# Exploring a nanobody interface with a DUF7660 protein

The target is a DUF7660 domain-containing protein from Paenibacillus mucilaginosus.

Target sequence: MNFPGNGQQVQSKEDFVRFLSELRINLSVHPAEWENRSLESYLEAMEAWLADSSADSSEPSWGTLAELLLAARIYE

Starting nanobody, numbered sequentially along its chain: EVQLVESGGGVVQPGGSLRLSCVASRINFSLAIMAWYRQTPGNQRDWLATINPKGRAKYADSVKGRFTVSRDNAKNTVYLQMNSLRPEDTALYYCRDLIYGYWGQGTLVTVSS

Structure prediction before any mutation:
């Protein structure tokens, strides 16, 4: 299952709730696709992803939050 | 929106080499995690290699030592250099963006004499 591209298709609270549901299902059904399966490694990946990002310092959006959660599955 | 376009496939003799390219558009390529897969008819797509934004690569055991993944962020391009090709390397080769899961359309590699 493909997630919404670039997180830009996640634009509302309702979109983000649906996204979280899909993310939970993805972990349950396809755990081998996740490099970061523990809470600690997932949080570490979120920190590293944000620190490595050269994107604008603009306010977070529902889309940028979705991108963070997707990247944290696999970022090292 | 997002497009991944593979190229460089073709017919090559055993022991030969090919270099595949995948040009990505409409993604933040400098932060992308890119991968190569291949598929033979009737089978699942097999993971071959992954390259992270900083150029660190991982390989499946079946291709380690023969295939090299690299990236050129200025050209939004990821490469797969395939050396010492064998008939069992015949497949449709795909690139993939691992963050969002998008697939390219594939490029065919045929290794036969």
């Amino acid at each position: 299952m493909n997630f919404p591209g670039n997180g830009q298709q996640v634009q509302s609270k309702e979109d983000f709730v649906r996204f979280l549901s899909e993310l939970r299902i993805n972990l349950s059904v396809h755990p081998a696709e996740w490099e970061n399966r523990s809470l600690e490694s997932y949080l570490e990946a979120m920190e590293a992803w944000l620190a490595d990002s050269s994107a604008d310092s603009s306010e977070p959006s529902w889309g940028t939050l979705a991108e963070l959660l997707l990247a944290a599955r696999i970022y090292e | 929106e997002v497009q991944l376009v593979e190229s460089g496939g073709g017919v090559v003799q055993p022991g030969g080499s090919l270099r595949l390219s995948c040009v990505a558009s409409r993604i933040n390529f400098s932060l992308a995690i890119m991968a190569w897969y291949r598929q033979t008819p009737g089978n699942q797509r097999d993971w071959l290699a992954t390259i992270n934004p900083k150029g660190r690569a991982k390989y499946a055991d079946s291709v380690k030592g023969r295939f090299t993944v690299s990236r050129d962020n200025a050209k939004n391009t990821v490469y797969l250099q395939m050396n010492s090709l064998r008939p069992e390397d015949t497949a449709l080769y795909y690139c993939r963006d691992l963050i969002y899961g998008y697939w390219g359309q594939g490029t065919l590699v045929t290794v036969s004499s």

The structures here are computed, and every effect described is a prediction drawn from them rather than a measurement.

## 1. I99F and G101Y

The starting nanobody is our first working design. In its CDR3 loop, Ile99 rests against target Trp49 and Ala71 and hydrogen-bonds through its backbone to target Arg73, while Gly101 grazes target Asn2. With I99F and G101Y, would the binder lose grip?

Result: Yes, its predicted grip loosens, and both changes are dropped. The mutant has no reliable modelled placement. The new rings may crowd the interface, but either could be responsible.

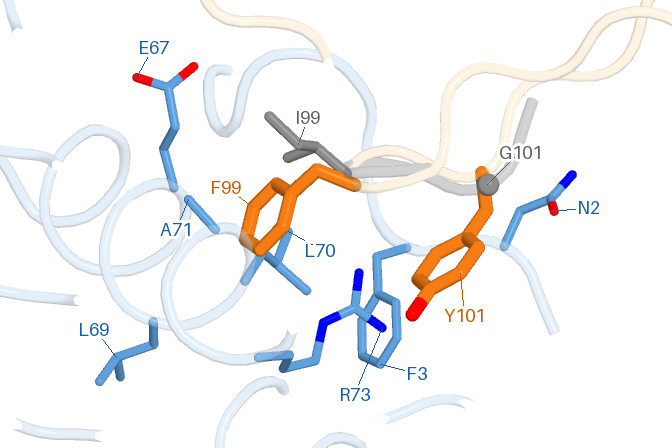
I99F and G101Y are overlaid on the earlier pose near target Asn2, Leu70, Ala71 and Arg73, with old side chains gray, new ones orange and target residues blue. Here and below, any dashes link polar atoms that lie close in one sampled model; a bond that most other predictions lack is treated as absent in the text.

## 2. L98G and G101I

Also in CDR3, Leu98 lies against target Ile74, its backbone hydrogen-bonded to target Arg73. Gly101 only brushes the target. How would a binder carrying L98G and G101I fare?

Result: It is predicted to fare worse, so the working design stands. Again, no trustworthy pose emerges. Lost hydrophobic contact at 98 or added bulk at 101 could explain this.

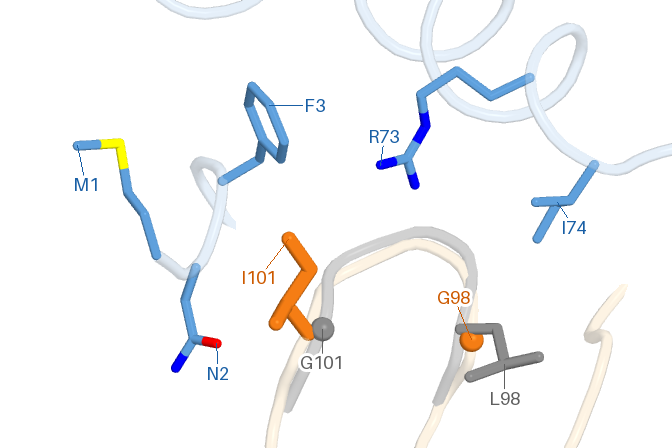
L98G and G101I are overlaid on the earlier pose near target Asn2, Arg73 and Ile74.

## 3. N52F

The binder's Asn52, in CDR2, has no consistent contact with the target. For binding, is N52F one to keep or toss?

Result: Keep it. Predicted binding improves greatly, and this mutant becomes the working design. Phe52 settles against target Tyr75 and Glu76, probably supplying a broad nonpolar surface that the small, polar asparagine lacks.

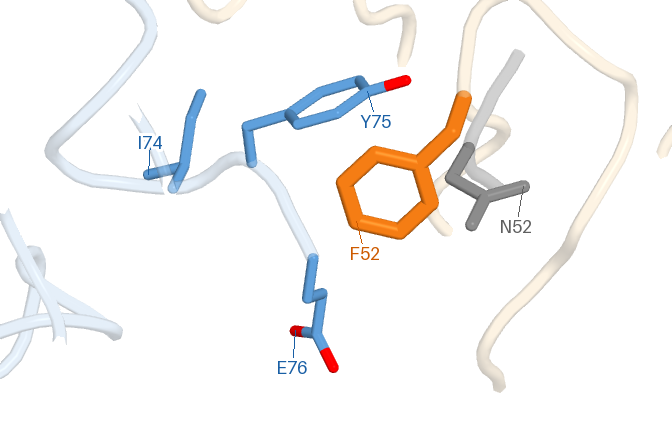
N52F is shown with target Ile74, Tyr75 and Glu76.

## 4. Y102H

The binder's Tyr102, in CDR3, touches target Asn6 and hydrogen-bonds to the backbone of target Gly7. Would Y102H be a step backward?

Result: No, predicted binding more or less stands still, and Tyr102 stays. Histidine only skims those residues, suggesting that the tyrosine's contacts contribute little.

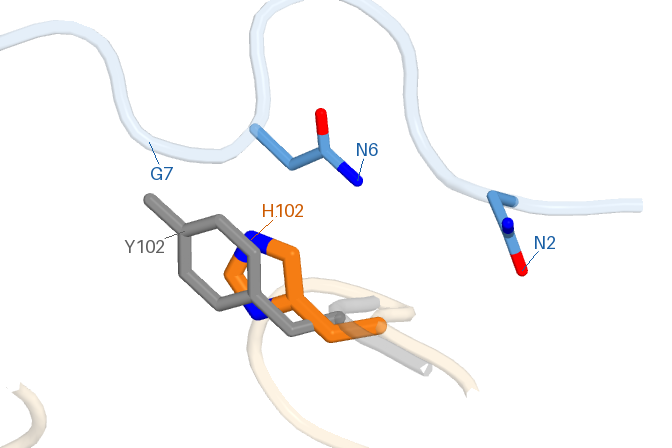
Y102H is shown with target Asn2, Asn6 and Gly7.

## 5. F52K and K54R

In CDR2, Phe52 lies against target Tyr75 and Glu76, and Lys54 forms a salt bridge with target Asp52. Which way do F52K and K54R shift affinity?

Result: Predicted affinity falls, and neither change is kept. Lys52 forms salt bridges with target Glu35 and Glu76 but leaves Tyr75, while Arg54 still pairs with target Asp52. Binder Lys58 loses its bridge to Glu76, and binder Leu98 its contact with Ile74. The new charge pairs apparently cannot offset these losses.

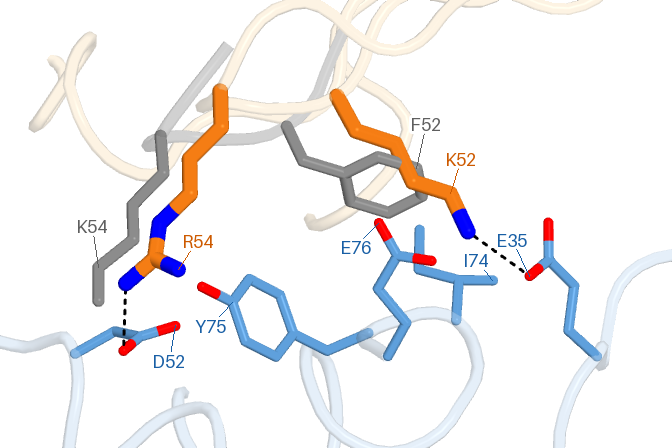
F52K and K54R are shown with target Glu35, Asp52, Tyr75 and Glu76.

## 6. Y102F

Y102F removes the hydroxyl from the binder tyrosine that contacts target Asn6 and Gly7. Would the grip loosen?

Result: No, the modelled grip is about the same, and the working design is unchanged. Phe102 gives up those contacts and makes a backbone hydrogen bond to target Asn2. The hydroxyl seems dispensable.

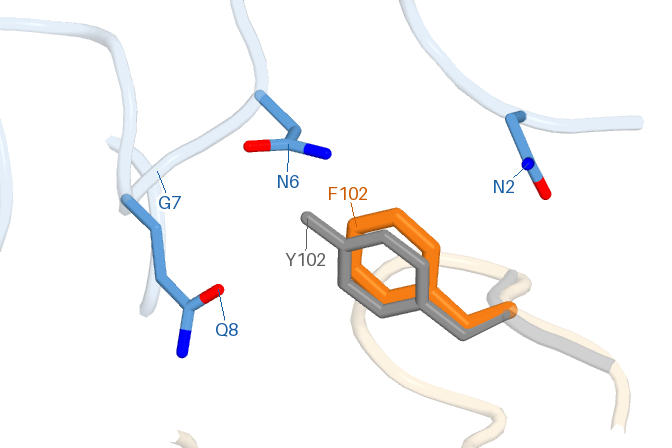
Y102F is shown with target Asn2, Asn6, Gly7 and Gln8.

## 7. L98I

L98I swaps the binder leucine touching target Arg73 and Ile74 for its isomer. How would this mutant fare against the working design?

Result: It is predicted to fare far worse, so Leu98 remains. Ile98 preserves both contacts, though binder Pro53 parts from target Tyr75. Branching nearer the backbone may strain the loop, but the contacts do not explain so large a drop.

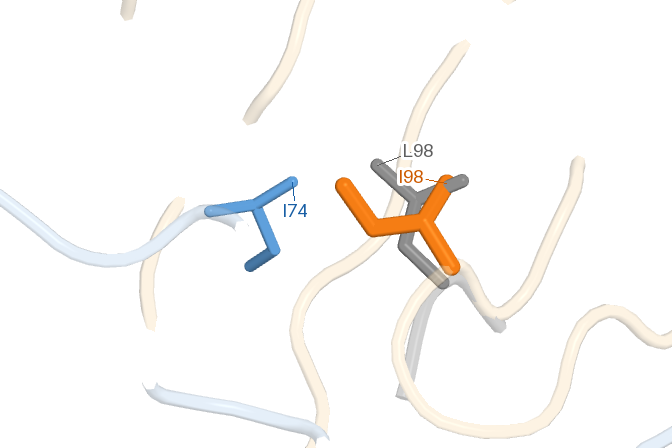
L98I is shown with target Ile74.

## 8. F52M

F52M puts a flexible, nonpolar chain in place of the binder ring that meets target Tyr75 and Glu76. Keep or toss?

Result: Either would do, since predicted binding hardly moves, and Phe52 stays. Met52 touches Tyr75 but not Glu76. Binder Arg56 loses a salt bridge to Glu76, and binder Tyr100 stops pressing against target Glu67. Nonpolar contact with Tyr75 seems to matter more than aromaticity.

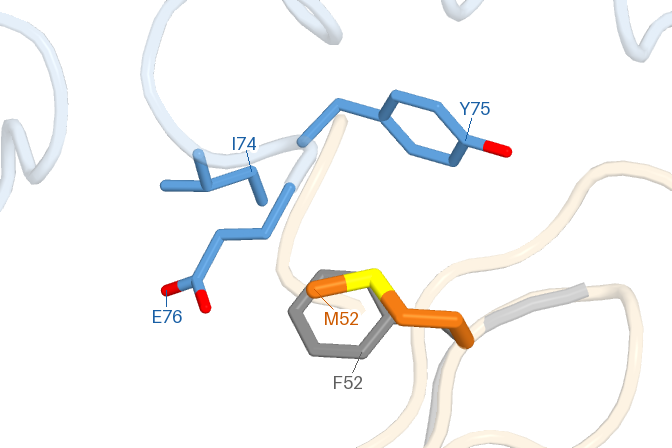
F52M is shown with target Ile74, Tyr75 and Glu76.

## 9. P53W and Y102H

The binder's Pro53, in CDR2, rests on target Tyr75, while Tyr102 contacts target Asn6 and Gly7. Would P53W with Y102H be a step backward?

Result: Yes, predicted binding worsens sharply, and the pair is discarded. Trp53 contacts target Asp52 and Tyr75, and His102 grazes target Asn2 and Asn6. Binder Tyr100 gains contact with Gly7, but Lys54 loses its salt bridge. Because Y102H alone is neutral, tryptophan is the likelier cause, perhaps through its bulk.

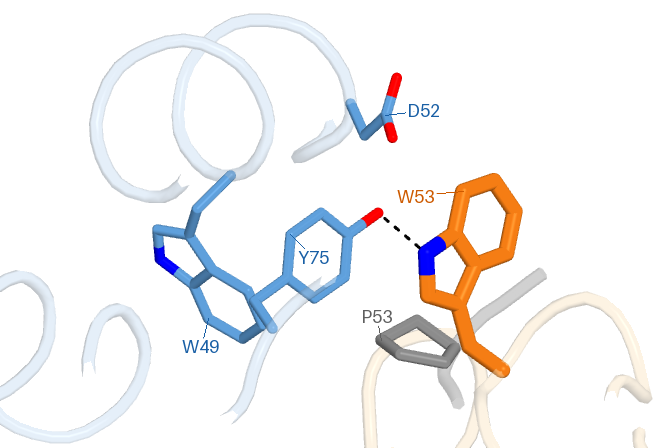
P53W is shown with target Trp49, Asp52 and Tyr75.

## 10. L31N

In the binder's CDR1, Leu31 lies against target Trp49 and Ser53. In which direction does L31N move affinity?

Result: Predicted affinity rises, and the mutant becomes the working design. Asn31 retains only the Trp49 contact, so the contacts do not explain the gain. A polar side chain may simply suit this serine-rich stretch of the target.

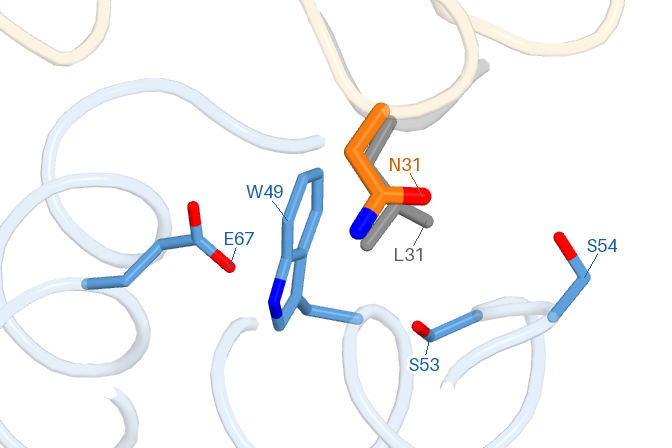
L31N is shown with target Trp49, Ser53, Ser54 and Glu67.

## 11. K54R

The binder's Lys54 lies along target Asp52 and forms a salt bridge with it. Would K54R alone weaken the grip?

Result: No, the predicted grip is essentially unchanged, and Lys54 is retained. Arginine makes the same contacts, so either positive side chain appears to serve.

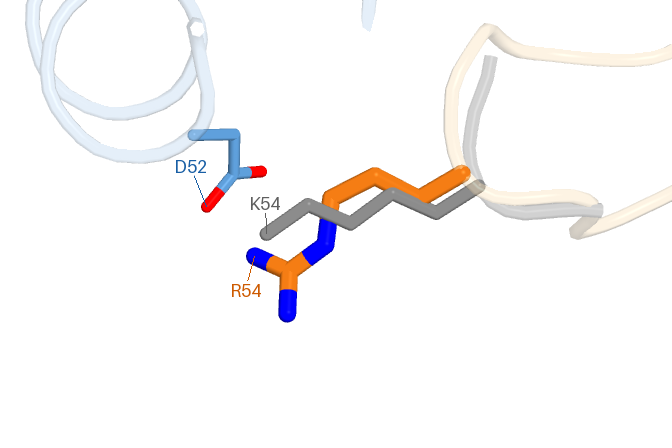
K54R is shown with target Asp52.

## 12. A57T

Ala57, in the binder's CDR2, makes no lasting contact with the target. How would the binder fare with A57T?

Result: It is predicted to be on par with the working design, which keeps Ala57. Thr57 also stays clear of the target, which probably explains the indifference, although binder Phe52 loses touch with target Glu76.

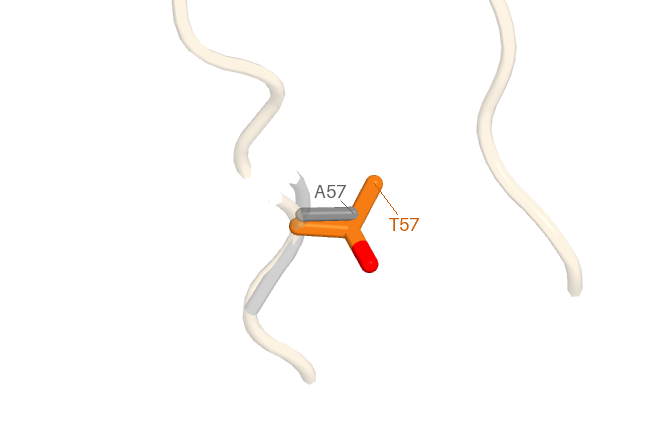
A57T is shown with no target residue near enough to draw.

## 13. F52R

F52R places a long, positive side chain where the binder's ring meets target Tyr75 and Glu76. Is it worth keeping?

Result: Toss it, because predicted binding is much worse. Arg52 still touches Tyr75 and hydrogen-bonds to the backbone of Glu76, and binder Asn31 gains a hydrogen bond to the backbone of target Ser54. These bonds may not repay the cost of partly burying a charge.

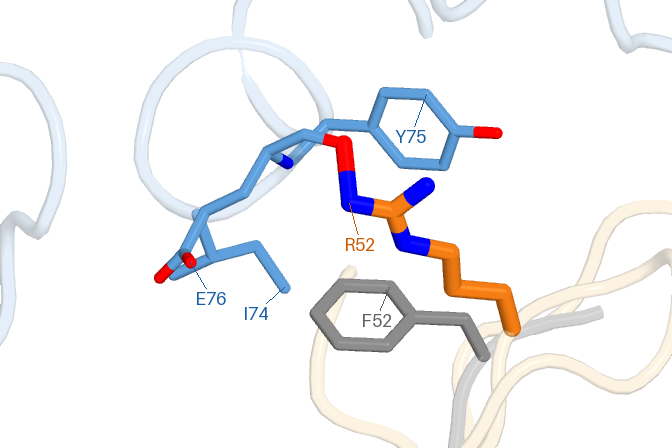
F52R is shown with target Ile74, Tyr75 and Glu76.

## 14. F52N and K54R

The binder's Phe52 rests on target Tyr75 and Glu76, and Lys54 pairs with target Asp52. Would F52N with K54R set the design back?

Result: Yes, predicted binding weakens, and both changes are left behind. Arg54 keeps the salt bridge, but Asn52 finds no steady partner. Since K54R alone is neutral, losing the ring is the probable cause.

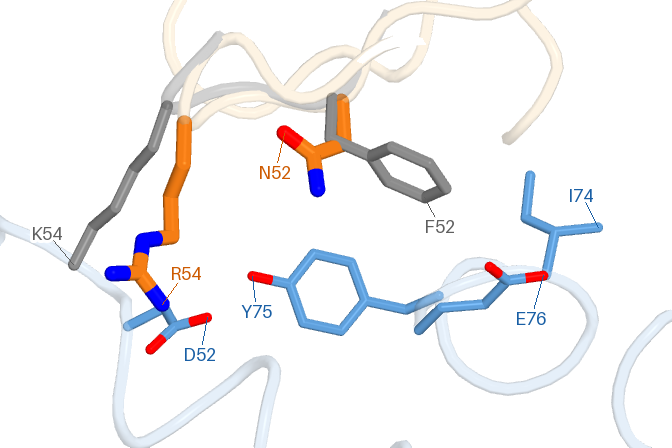
F52N and K54R are shown with target Asp52, Ile74, Tyr75 and Glu76.

## 15. G101R

The binder's Gly101 lightly brushes target Met1 and Asn2. Which way does G101R shift affinity?

Result: Predicted affinity drops, so glycine stays. Arg101 lies against Met1, hydrogen-bonds to its backbone and forms a salt bridge with target Glu33, but it also approaches the positive target Arg73. Repulsion may contribute. Tyrosine and isoleucine here also belong to weaker mutants, so the loop may need glycine's small size or flexibility.

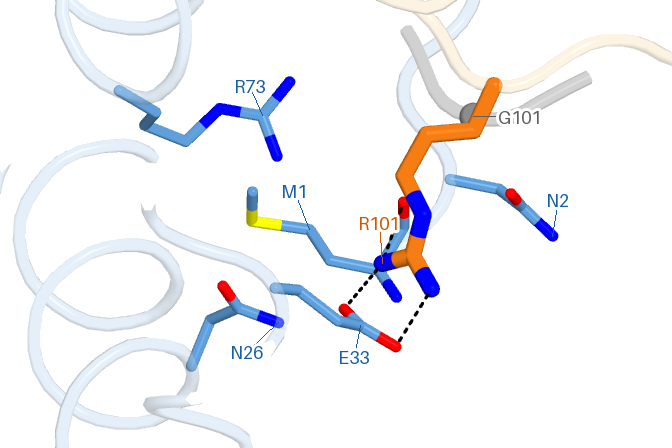
G101R is shown with target Met1, Asn2, Glu33 and Arg73.

## 16. P53L and Y102N

In the current model, binder Pro53 rests on target Trp49, and binder Tyr102 only grazes target Asn2, Gly5 and Asn6. Would P53L with Y102N loosen the grip?

Result: No, the predicted grip tightens, and both changes enter the working design. Leu53 nestles among target Trp49, Asp52, Ser53 and Tyr75, while Asn102 hydrogen-bonds to the backbone of target Gly5. Binder Val2 now reaches Gly5 and Asn6, and Asn31 reaches Ser53, though Lys54 loses its salt bridge. Fuller packing and the new hydrogen bond may both help, but neither change is tested alone.

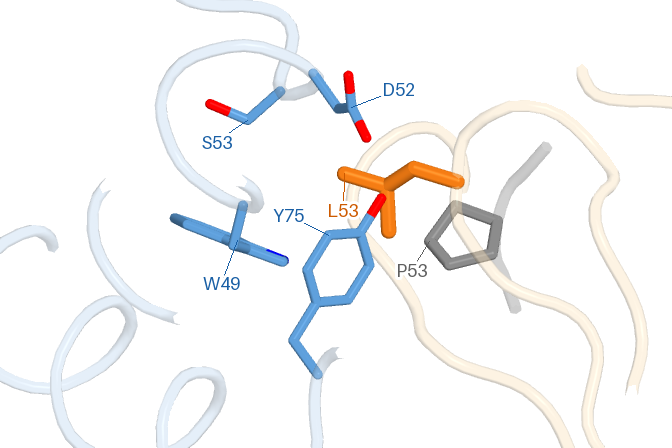
P53L is shown with target Trp49, Asp52, Ser53 and Tyr75.

## What this target wants from a binder

The best design carries L31N, N52F, P53L and Y102N. Its interface is confidently modelled, and it is predicted to bind far better than the starting nanobody.

Final sequence: EVQLVESGGGVVQPGGSLRLSCVASRINFSNAIMAWYRQTPGNQRDWLATIFLKGRAKYADSVKGRFTVSRDNAKNTVYLQMNSLRPEDTALYYCRDLIYGNWGQGTLVTVSS

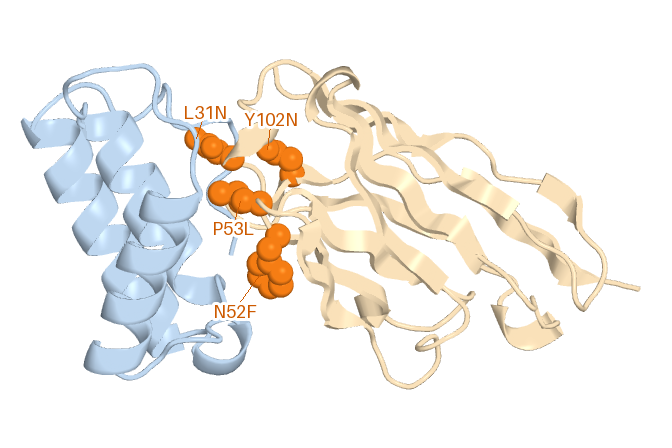
The whole final complex shows the target in pale blue, the binder in pale orange and side chains that differ from the start as orange spheres.

The predictions favor preserving the core of CDR3. Binder Leu98 and Ile99 supply hydrophobic contact with target Trp49, Leu70, Ala71 and Ile74, plus backbone hydrogen bonds to Arg73. Binder Tyr100, never varied here, lies along the target's N-terminal loop and hydrogen-bonds to Phe3, Asn6 and Glu67.

Around target Tyr75, they favor nonpolar side chains: phenylalanine or methionine at binder position 52, alongside Ile33 and Leu53, the last supported only together with Asn102. Asparagine is preferred over leucine at 31. Binder Arg56 and Lys58 meet target Glu76, while position 54 accepts lysine or arginine, and 57 and 102 tolerate some variety.

The predictions argue against polar or positive residues at 52, tryptophan at 53, isoleucine at 98 and replacing Gly101. In these models, extra salt bridges and hydrogen bonds do not by themselves make a better binder.